Interviewer: What surface does this nanobody cover?

Designer: A patch of strands and loops on the C-terminal domain of Drosophila SGF29 (SAGA-associated factor 29kDa), rich in acidic and aromatic side chains. All structures and outcomes here are computed predictions, unverified by measurement.

Interviewer: The target sequence is: GNYVAKVGDNVAALAKGIDEEENWILAEVVQFLHRQNKYDVIDIDEEQKDRHVLSKRKVIPLPLMRANPETDGHALFPKDTVVMALYPQTTCFYKAIVHRLPQTATEDYEVLFEDSSYTNGYAEPLPVAQRYVIAYRPTKKG

The starting binder is: EVQLVESGGGVVQPGGSLRLSCAASGFTVSNYPLYWYRQAAGIERELIATIIGTDLLFYVDSVKGRFTISRDNSENTMYLQMNSLRAEDTGLYYCARNSPRLRGPAYWGQGTLVTVSS

Predicted starting complex, target first:
């Protein structure tokens, strides 16, 4: 939408890894480069921090507020929606399906992460905080 | 330096039990997703169990109900309790940890051999 992330805000950023594949990662805004119309972001990675200069379309600001299901239900993804979700204890977003919506403003989503290691192609439900569940963005067409 | 050292492998009869250990150094085991993988001869490594967060435990179908993953934070060690072992469980067992930008393994132990035979 029209929200512009500020310095220090957390965002999902589409960045290249070592293998040249782009992934949506958790990052922090360092600055907005007005002349280039791009974000300058840094990885939130306790082991190694990389910098990325990315166009606005490669940066998704994360919400600052939790949606209350009773008053803000329209802001929540419905059950069975394909989303990107931050995998617990990582800084990377992966394709998942909403399994269960939060029932209160403080409750997490439960999502089913896509994972070919499991027989049905999906891991068992995992909790993910609302701010870390974002609209699905395909990264590459096969 | 991130290190993972497996132990507890050995020879066991079908139907027997074995407990594997994965001693970690250079990181705190409770802060990362941890994995057990196994590899039979001539086959790619396969995921068998995952532990995430406080007590989120996941198993692939082939081991579910027979294997139990656990963690002892005071010893900085992960375990795999293997019960009702079968010949097809024979293989080299690895523990692994992610890097923060990966959902999957990035650091591996050397492996410990489990042989299930009469």
């Amino acid at each position: 939408g029209n929200y512009v992330a500020k310095v220090g805000d957390n965002v999902a950023a589409l960045a290249k890894g070592i293998d040249e594949e782009e992934n949506w990662i958790l990052a922090e805004v360092v600055q907005f480069l007005h002349r280039q119309n791009k974000y300058d972001v840094i990885d939130i990675d306790e082991e190694q921090k990389d910098r990325h200069v990315l166009s606005k379309r490669k940066v998704i600001p994360l919400p600052l507020m939790r949606a209350n299901p009773e008053t803000d239900g329209h802001a929540l993804f419905p059950k069975d929606t394909v989303v990107m979700a931050l995998y617990p204890q990582t800084t990377c977003f992966y394709k998942a399906i909403v399994h269960r919506l939060p029932q209160t403003a403080t409750e997490d989503y439960e999502v089913l992460f896509e994972d070919s290691s499991y027989t049905n192609g999906y891991a068992e439900p995992l909790p993910v905080a609302q701010r870390y569940v974002i609209a699905y963005r395909p990264t590459k067409k096969g | 330096e991130v290190q993972l050292v497996e132990s507890g492998g050995g020879v066991v009869q079908p139907g027997g039990s074995l407990r594997l250990s994965c001693a970690a150094s250079g990181f705190t085991v409770s802060n990362y997703p941890l994995y057990w993988y196994r590899q039979a001869a001539g086959i790619e490594r396969e995921l068998i169990a995952t532990i995430i967060g406080t007590d989120l435990l996941f198993y692939v179908d082939s081991v579910k109900g027979r294997f139990t993953i656990s963690r002892d934070n005071s010893e900085n060690t992960m375990y795999l309790q293997m019960n009702s072992l079968r010949a097809e469980d024979t293989g080299l067992y690895y523990c692994a940890r992610n890097s923060p930008r990966l959902r999957g393994p990035a650091y591996w132990g050397q492996g410990t051999l489990v042989t299930v035979s009469s």

How are variants compared?

Designer: Each mutates the parent, the best binder so far, and is judged against it. Numbering runs sequentially along each chain.

Interviewer: Which way does affinity move with lysine in place of Arg101 and proline in place of Arg103?

Designer: Neither way, by prediction, so the parent stays. In CDR3, Lys101 keeps the salt bridge to target Asp43 and trades Asp50 for Asp45. Pro103 still touches target Tyr87 and Tyr94 but loses arginine's hydrogen bonds. Gains and losses may cancel.

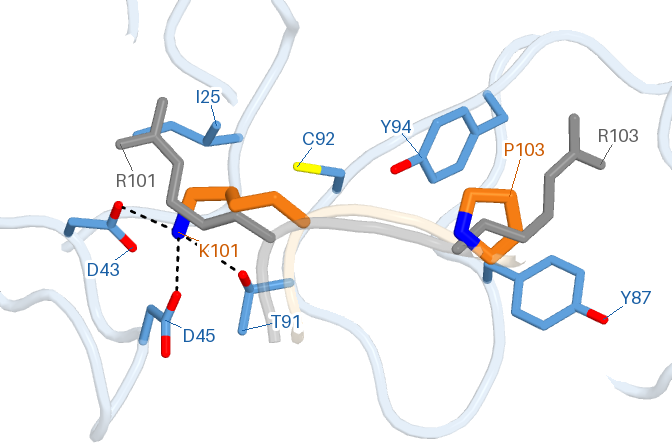
Lysine in place of Arg101 and proline in place of Arg103, with old side chains gray, new ones orange, and target residues, including Asp43 and Tyr94, blue. Only one of the repeated predictions is pictured each time, with dashes for its possible hydrogen bonds; the text goes by what most predictions agree on, which may be fewer bonds.

Interviewer: Is tyrosine in place of Phe58 beneficial, detrimental or neutral?

Designer: Neutral in the model, and not kept. This CDR2 ring leaves target Glu124 and Leu126 for Tyr118, apparently an even exchange.

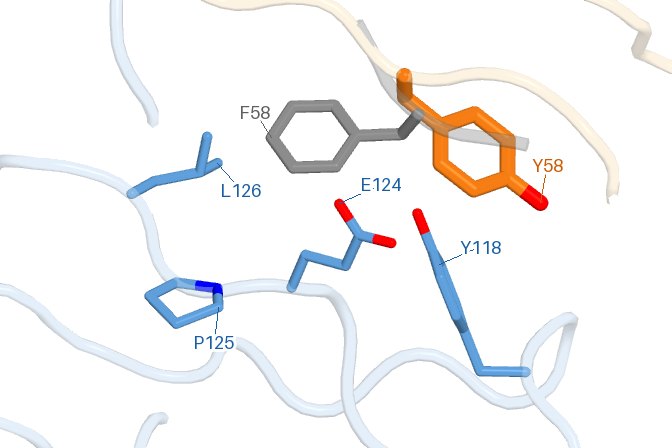
Tyrosine in place of Phe58, with target Tyr118, Glu124 and Leu126.

Interviewer: Is the binder improved by leucine in place of both Asn98 and Pro100?

Designer: It appears not; predicted binding worsens slightly. Both CDR3 leucines touch target Thr90, but the backbone hydrogen bonds from position 100 to target Thr91 disappear, which may outweigh the added packing.

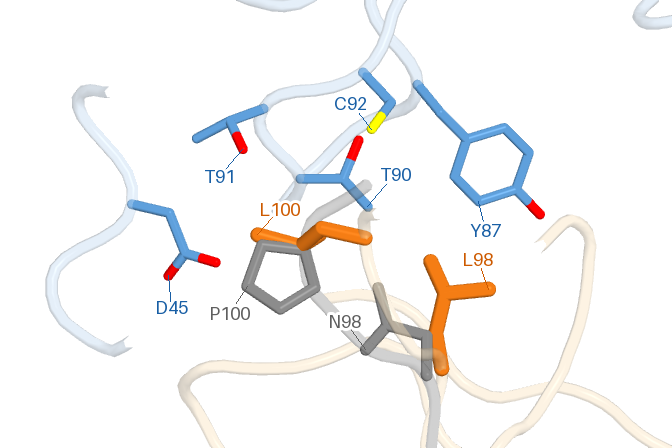
Leucine in place of Asn98 and Pro100, old binder overlaid on the new pose, with target Thr90 and Thr91.

Interviewer: Where does affinity go with serine in place of Tyr59 and asparagine in place of both Arg97 and Pro100?

Designer: Sharply downward, by prediction. In the parent, Arg97 pairs with target Glu47, Pro100 bonds to target Thr91, and Tyr59 grazes target Tyr118. The variant has no reliable placement, so I cannot apportion blame.

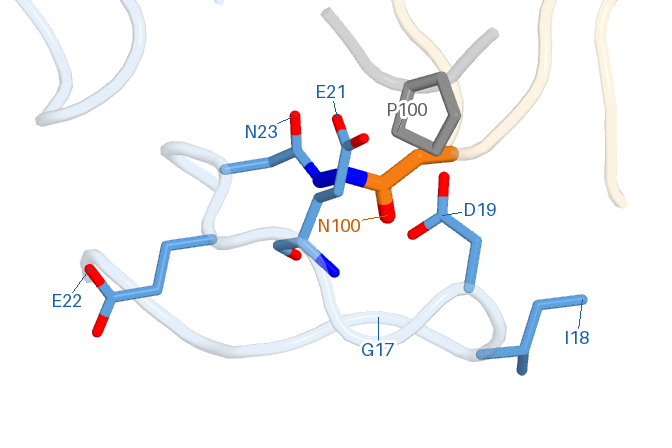
Asparagine in place of Pro100, old binder overlaid on the new pose, with target Asp19 and Glu21.

Interviewer: How would you label lysine in place of Arg101 alone?

Designer: Beneficial, as modelled, and it becomes the parent. Lysine retains target Ile25 and Asp43, bridges to Asp45 instead of Asp50, and adds Cys92. Its compact charged tip may fit this acidic site better. The earlier proline at 103 seems to have offset that gain.

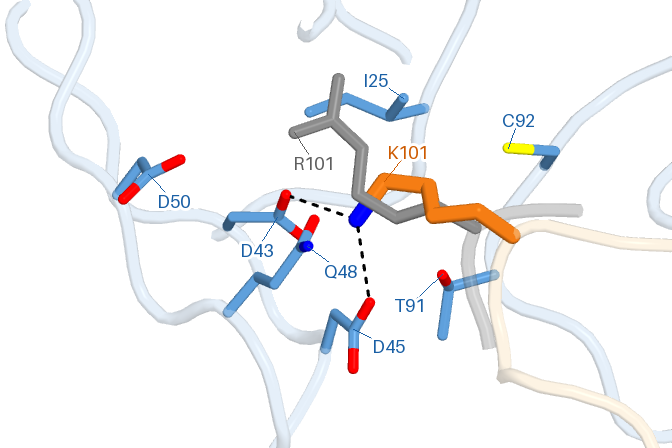
Lysine in place of Arg101, with target Asp43, Asp45 and Asp50.

Interviewer: Do histidine in place of Tyr32, serine in place of Gly53 and valine in place of Arg103 improve it?

Designer: It appears not; computed binding worsens. Val103 lies against the target's aromatics but loses the hydrogen bond to its Glu114 backbone. The binder shifts, and its Ser30 and Pro33 lose contacts with target Gln89. Any of the three mutations could contribute.

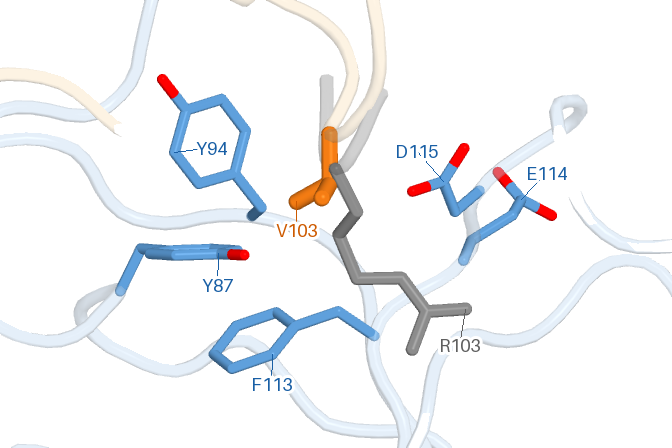
Valine in place of Arg103, old binder overlaid on the new pose, with target Tyr87, Tyr94 and Phe113.

Interviewer: Predict the direction for arginine in place of Phe58, glycine in place of Pro100 and proline in place of Arg103.

Designer: Downward; expected affinity drops. Arg58 gains a hydrogen bond to the target's Pro125 backbone, but Gly100 makes little contact and binder Arg97 loses its salt bridge. Flexible glycine may loosen CDR3, though its effect isn't isolated.

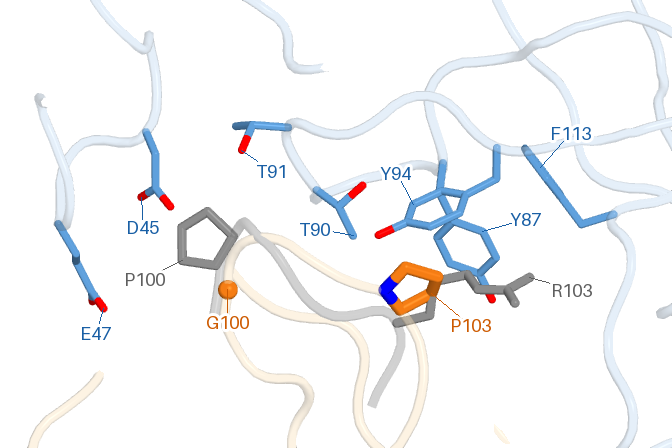
Glycine in place of Pro100 and proline in place of Arg103, with target Thr91 and Tyr94.

Interviewer: Which label fits tyrosine in place of Arg97?

Designer: Strongly detrimental in the prediction, with no dependable bound arrangement. Uncharged tyrosine cannot replace the salt bridge to target Glu47. Both variants lacking Arg97 fare badly, suggesting that it anchors CDR3.

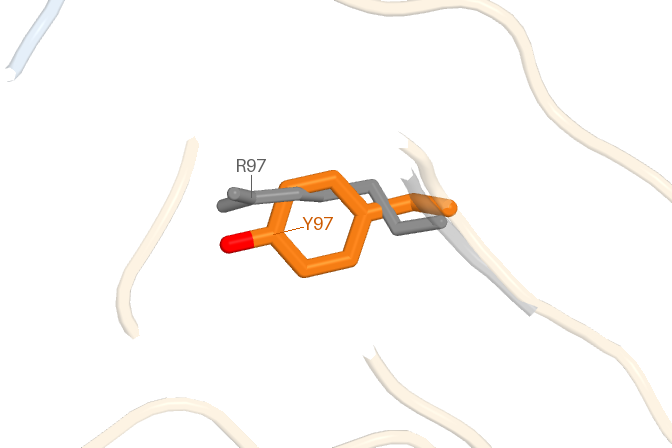
Tyrosine in place of Arg97, old binder overlaid on the new pose, with no target residue close enough to draw.

Interviewer: Is the binder better with isoleucine in place of Pro33 and leucine in place of Pro100?

Designer: It appears so, by a large predicted margin, and both carry forward. In CDR1, Ile33 keeps target Gln89 and also reaches Tyr87. Leu100 rests on target Asp45 and Thr91, this time preserving the backbone hydrogen bonds. Fuller packing around intact bonds may explain the gain, but the credit belongs to the pair.

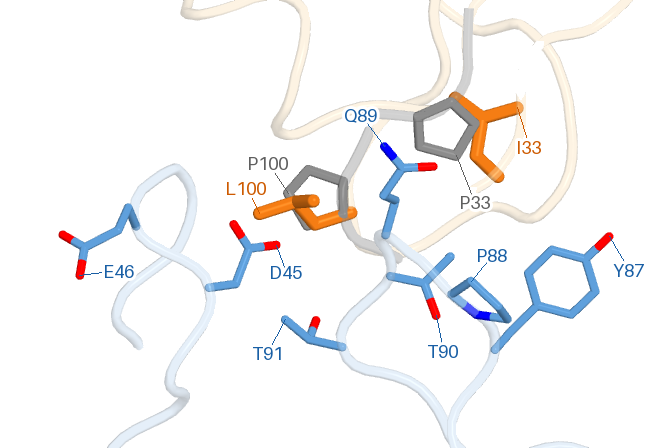
Isoleucine in place of Pro33 and leucine in place of Pro100, with target Tyr87, Gln89 and Thr91.

Interviewer: How does affinity shift with methionine in place of Leu34 and arginine in place of Phe58?

Designer: It is predicted to stay level, so neither is kept. Position 34 makes no lasting target contact. Arg58 forms a salt bridge with target Glu124 but gives up the ring's contact with Leu126, plausibly a balanced trade.

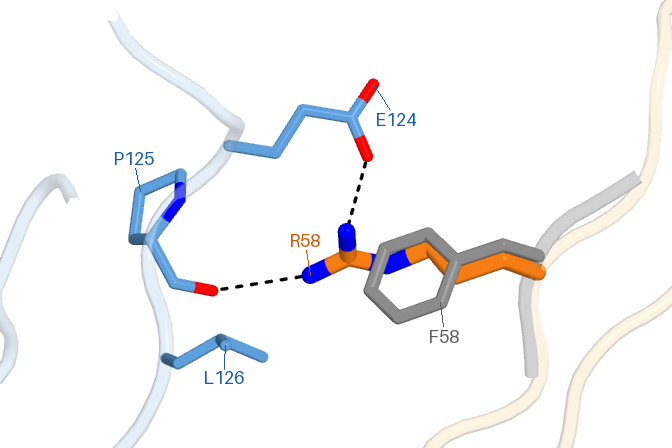
Arginine in place of Phe58, with target Glu124, Pro125 and Leu126.

Interviewer: What label suits isoleucine in place of Leu56 with arginine in place of Phe58?

Designer: Neutral, as computed; the parent stands. Ile56 spans target Leu126 as well as Pro127, and Arg58 again pairs with target Glu124. Binder Tyr32 loses its hold on target Glu47, perhaps offsetting this.

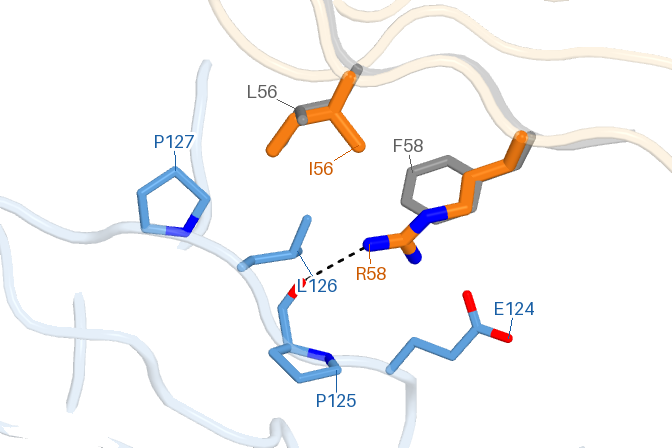
Isoleucine in place of Leu56 and arginine in place of Phe58, with target Glu124 through Pro127.

Interviewer: Does methionine in place of Leu34 help alone?

Designer: It appears not; predicted binding hardly changes, and leucine stays. Neither side chain steadily engages the target from this CDR1 position.

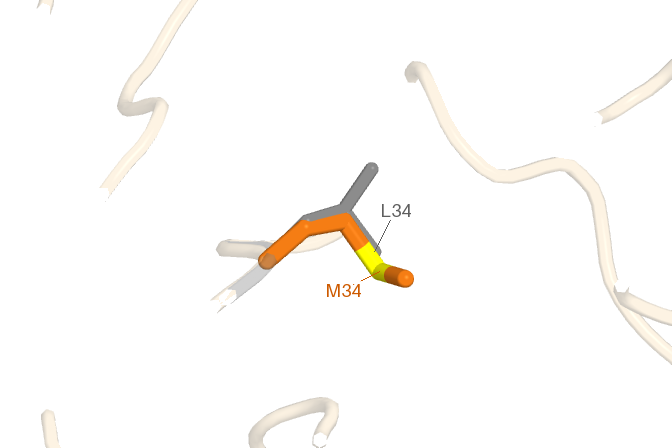
Methionine in place of Leu34, with no target residue close enough to draw.

Interviewer: Which direction for isoleucine in place of Leu56, arginine in place of Phe58 and serine in place of Leu102?

Designer: Upward; modelled affinity rises, and this becomes the parent. The CDR2 pair again covers target Glu124 through Pro127. Since that pair was neutral, Ser102 seems to make the difference in this setting. Like leucine, it only brushes target Thr90 and Tyr94, so the contacts don't explain why.

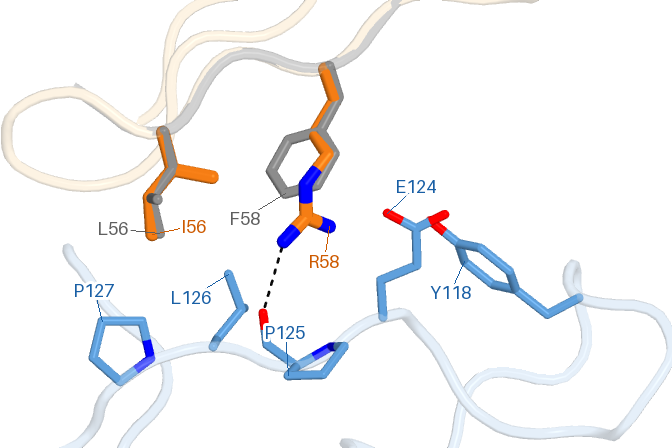
Isoleucine in place of Leu56 and arginine in place of Phe58, with target Tyr118, Glu124 and Leu126.

Interviewer: Choose a label for histidine in place of Arg58, tyrosine in place of Leu100 and tryptophan in place of Arg103.

Designer: Detrimental, with a large predicted loss. The binder sits differently, and these positions lose their bonds to target Glu124, Thr91 and Glu114, respectively. The rings may be too bulky together for the original fit.

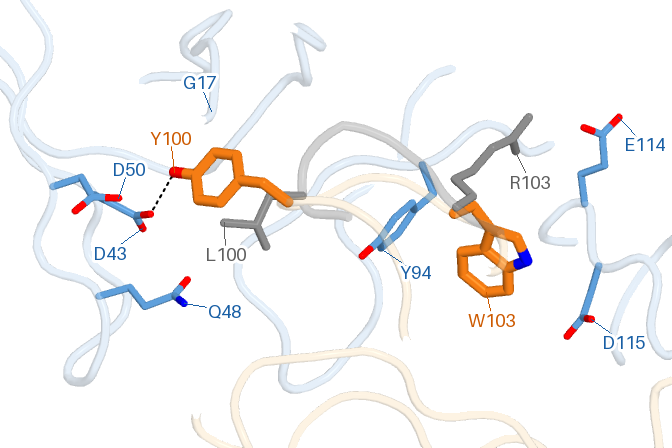
Tyrosine in place of Leu100 and tryptophan in place of Arg103, old binder overlaid on the new pose, with target Asp43 and Tyr94.

Interviewer: Is it improved by proline in place of Arg103 and tyrosine in place of Gly104?

Designer: It appears not; expected binding is similar, and the parent stays. Proline keeps target Tyr87 and Tyr94 but loses the Glu114 hydrogen bond, while Tyr104 only skims target Asp115. The retained packing may suffice here.

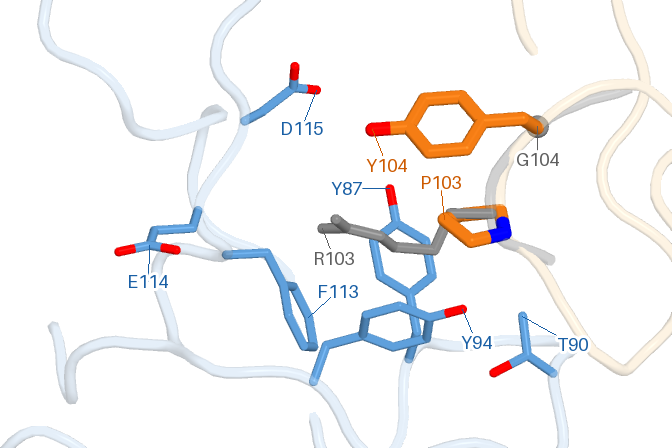
Proline in place of Arg103 and tyrosine in place of Gly104, with target Tyr87, Tyr94 and Asp115.

Interviewer: Which design is best overall?

Designer: The one carrying Ile33, Ile56, Arg58, Leu100, Lys101 and Ser102, predicted to be far better than the start, with a confidently modelled interface: EVQLVESGGGVVQPGGSLRLSCAASGFTVSNYILYWYRQAAGIERELIATIIGTDILRYVDSVKGRFTISRDNSENTMYLQMNSLRAEDTGLYYCARNSLKSRGPAYWGQGTLVTVSS

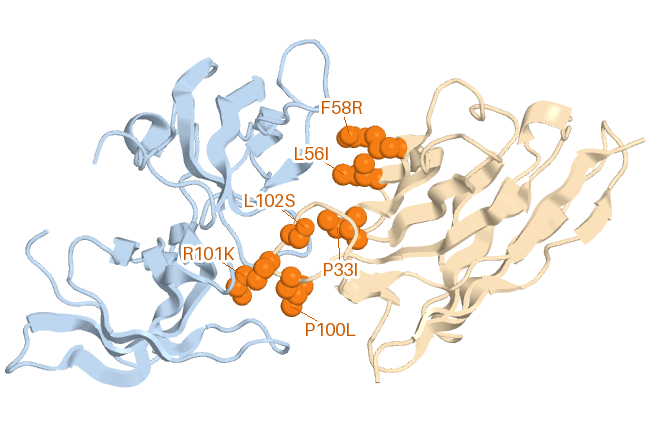
The final complex, target pale blue and binder pale orange, with side chains that differ from the start as orange spheres.

Interviewer: What does this target want from a binder?

Designer: The predictions favor positive charges facing its acids: Arg97 at target Glu47, and lysine at 101 between target Asp43 and Asp45. They favor aliphatic side chains at 33 and 100 together, with backbone hydrogen bonds to target Gln89 and Thr91 intact. Arg103 supplies both packing against the target's tyrosines and a hydrogen bond, though proline is sometimes tolerated. Binder position 58 accepts phenylalanine, tyrosine or arginine, and serine is preferred at 102 alongside Ile56 and Arg58. The predictions argue against replacing Arg97, and against combinations that put glycine or a bulky ring at 100 or pull its backbone from target Thr91.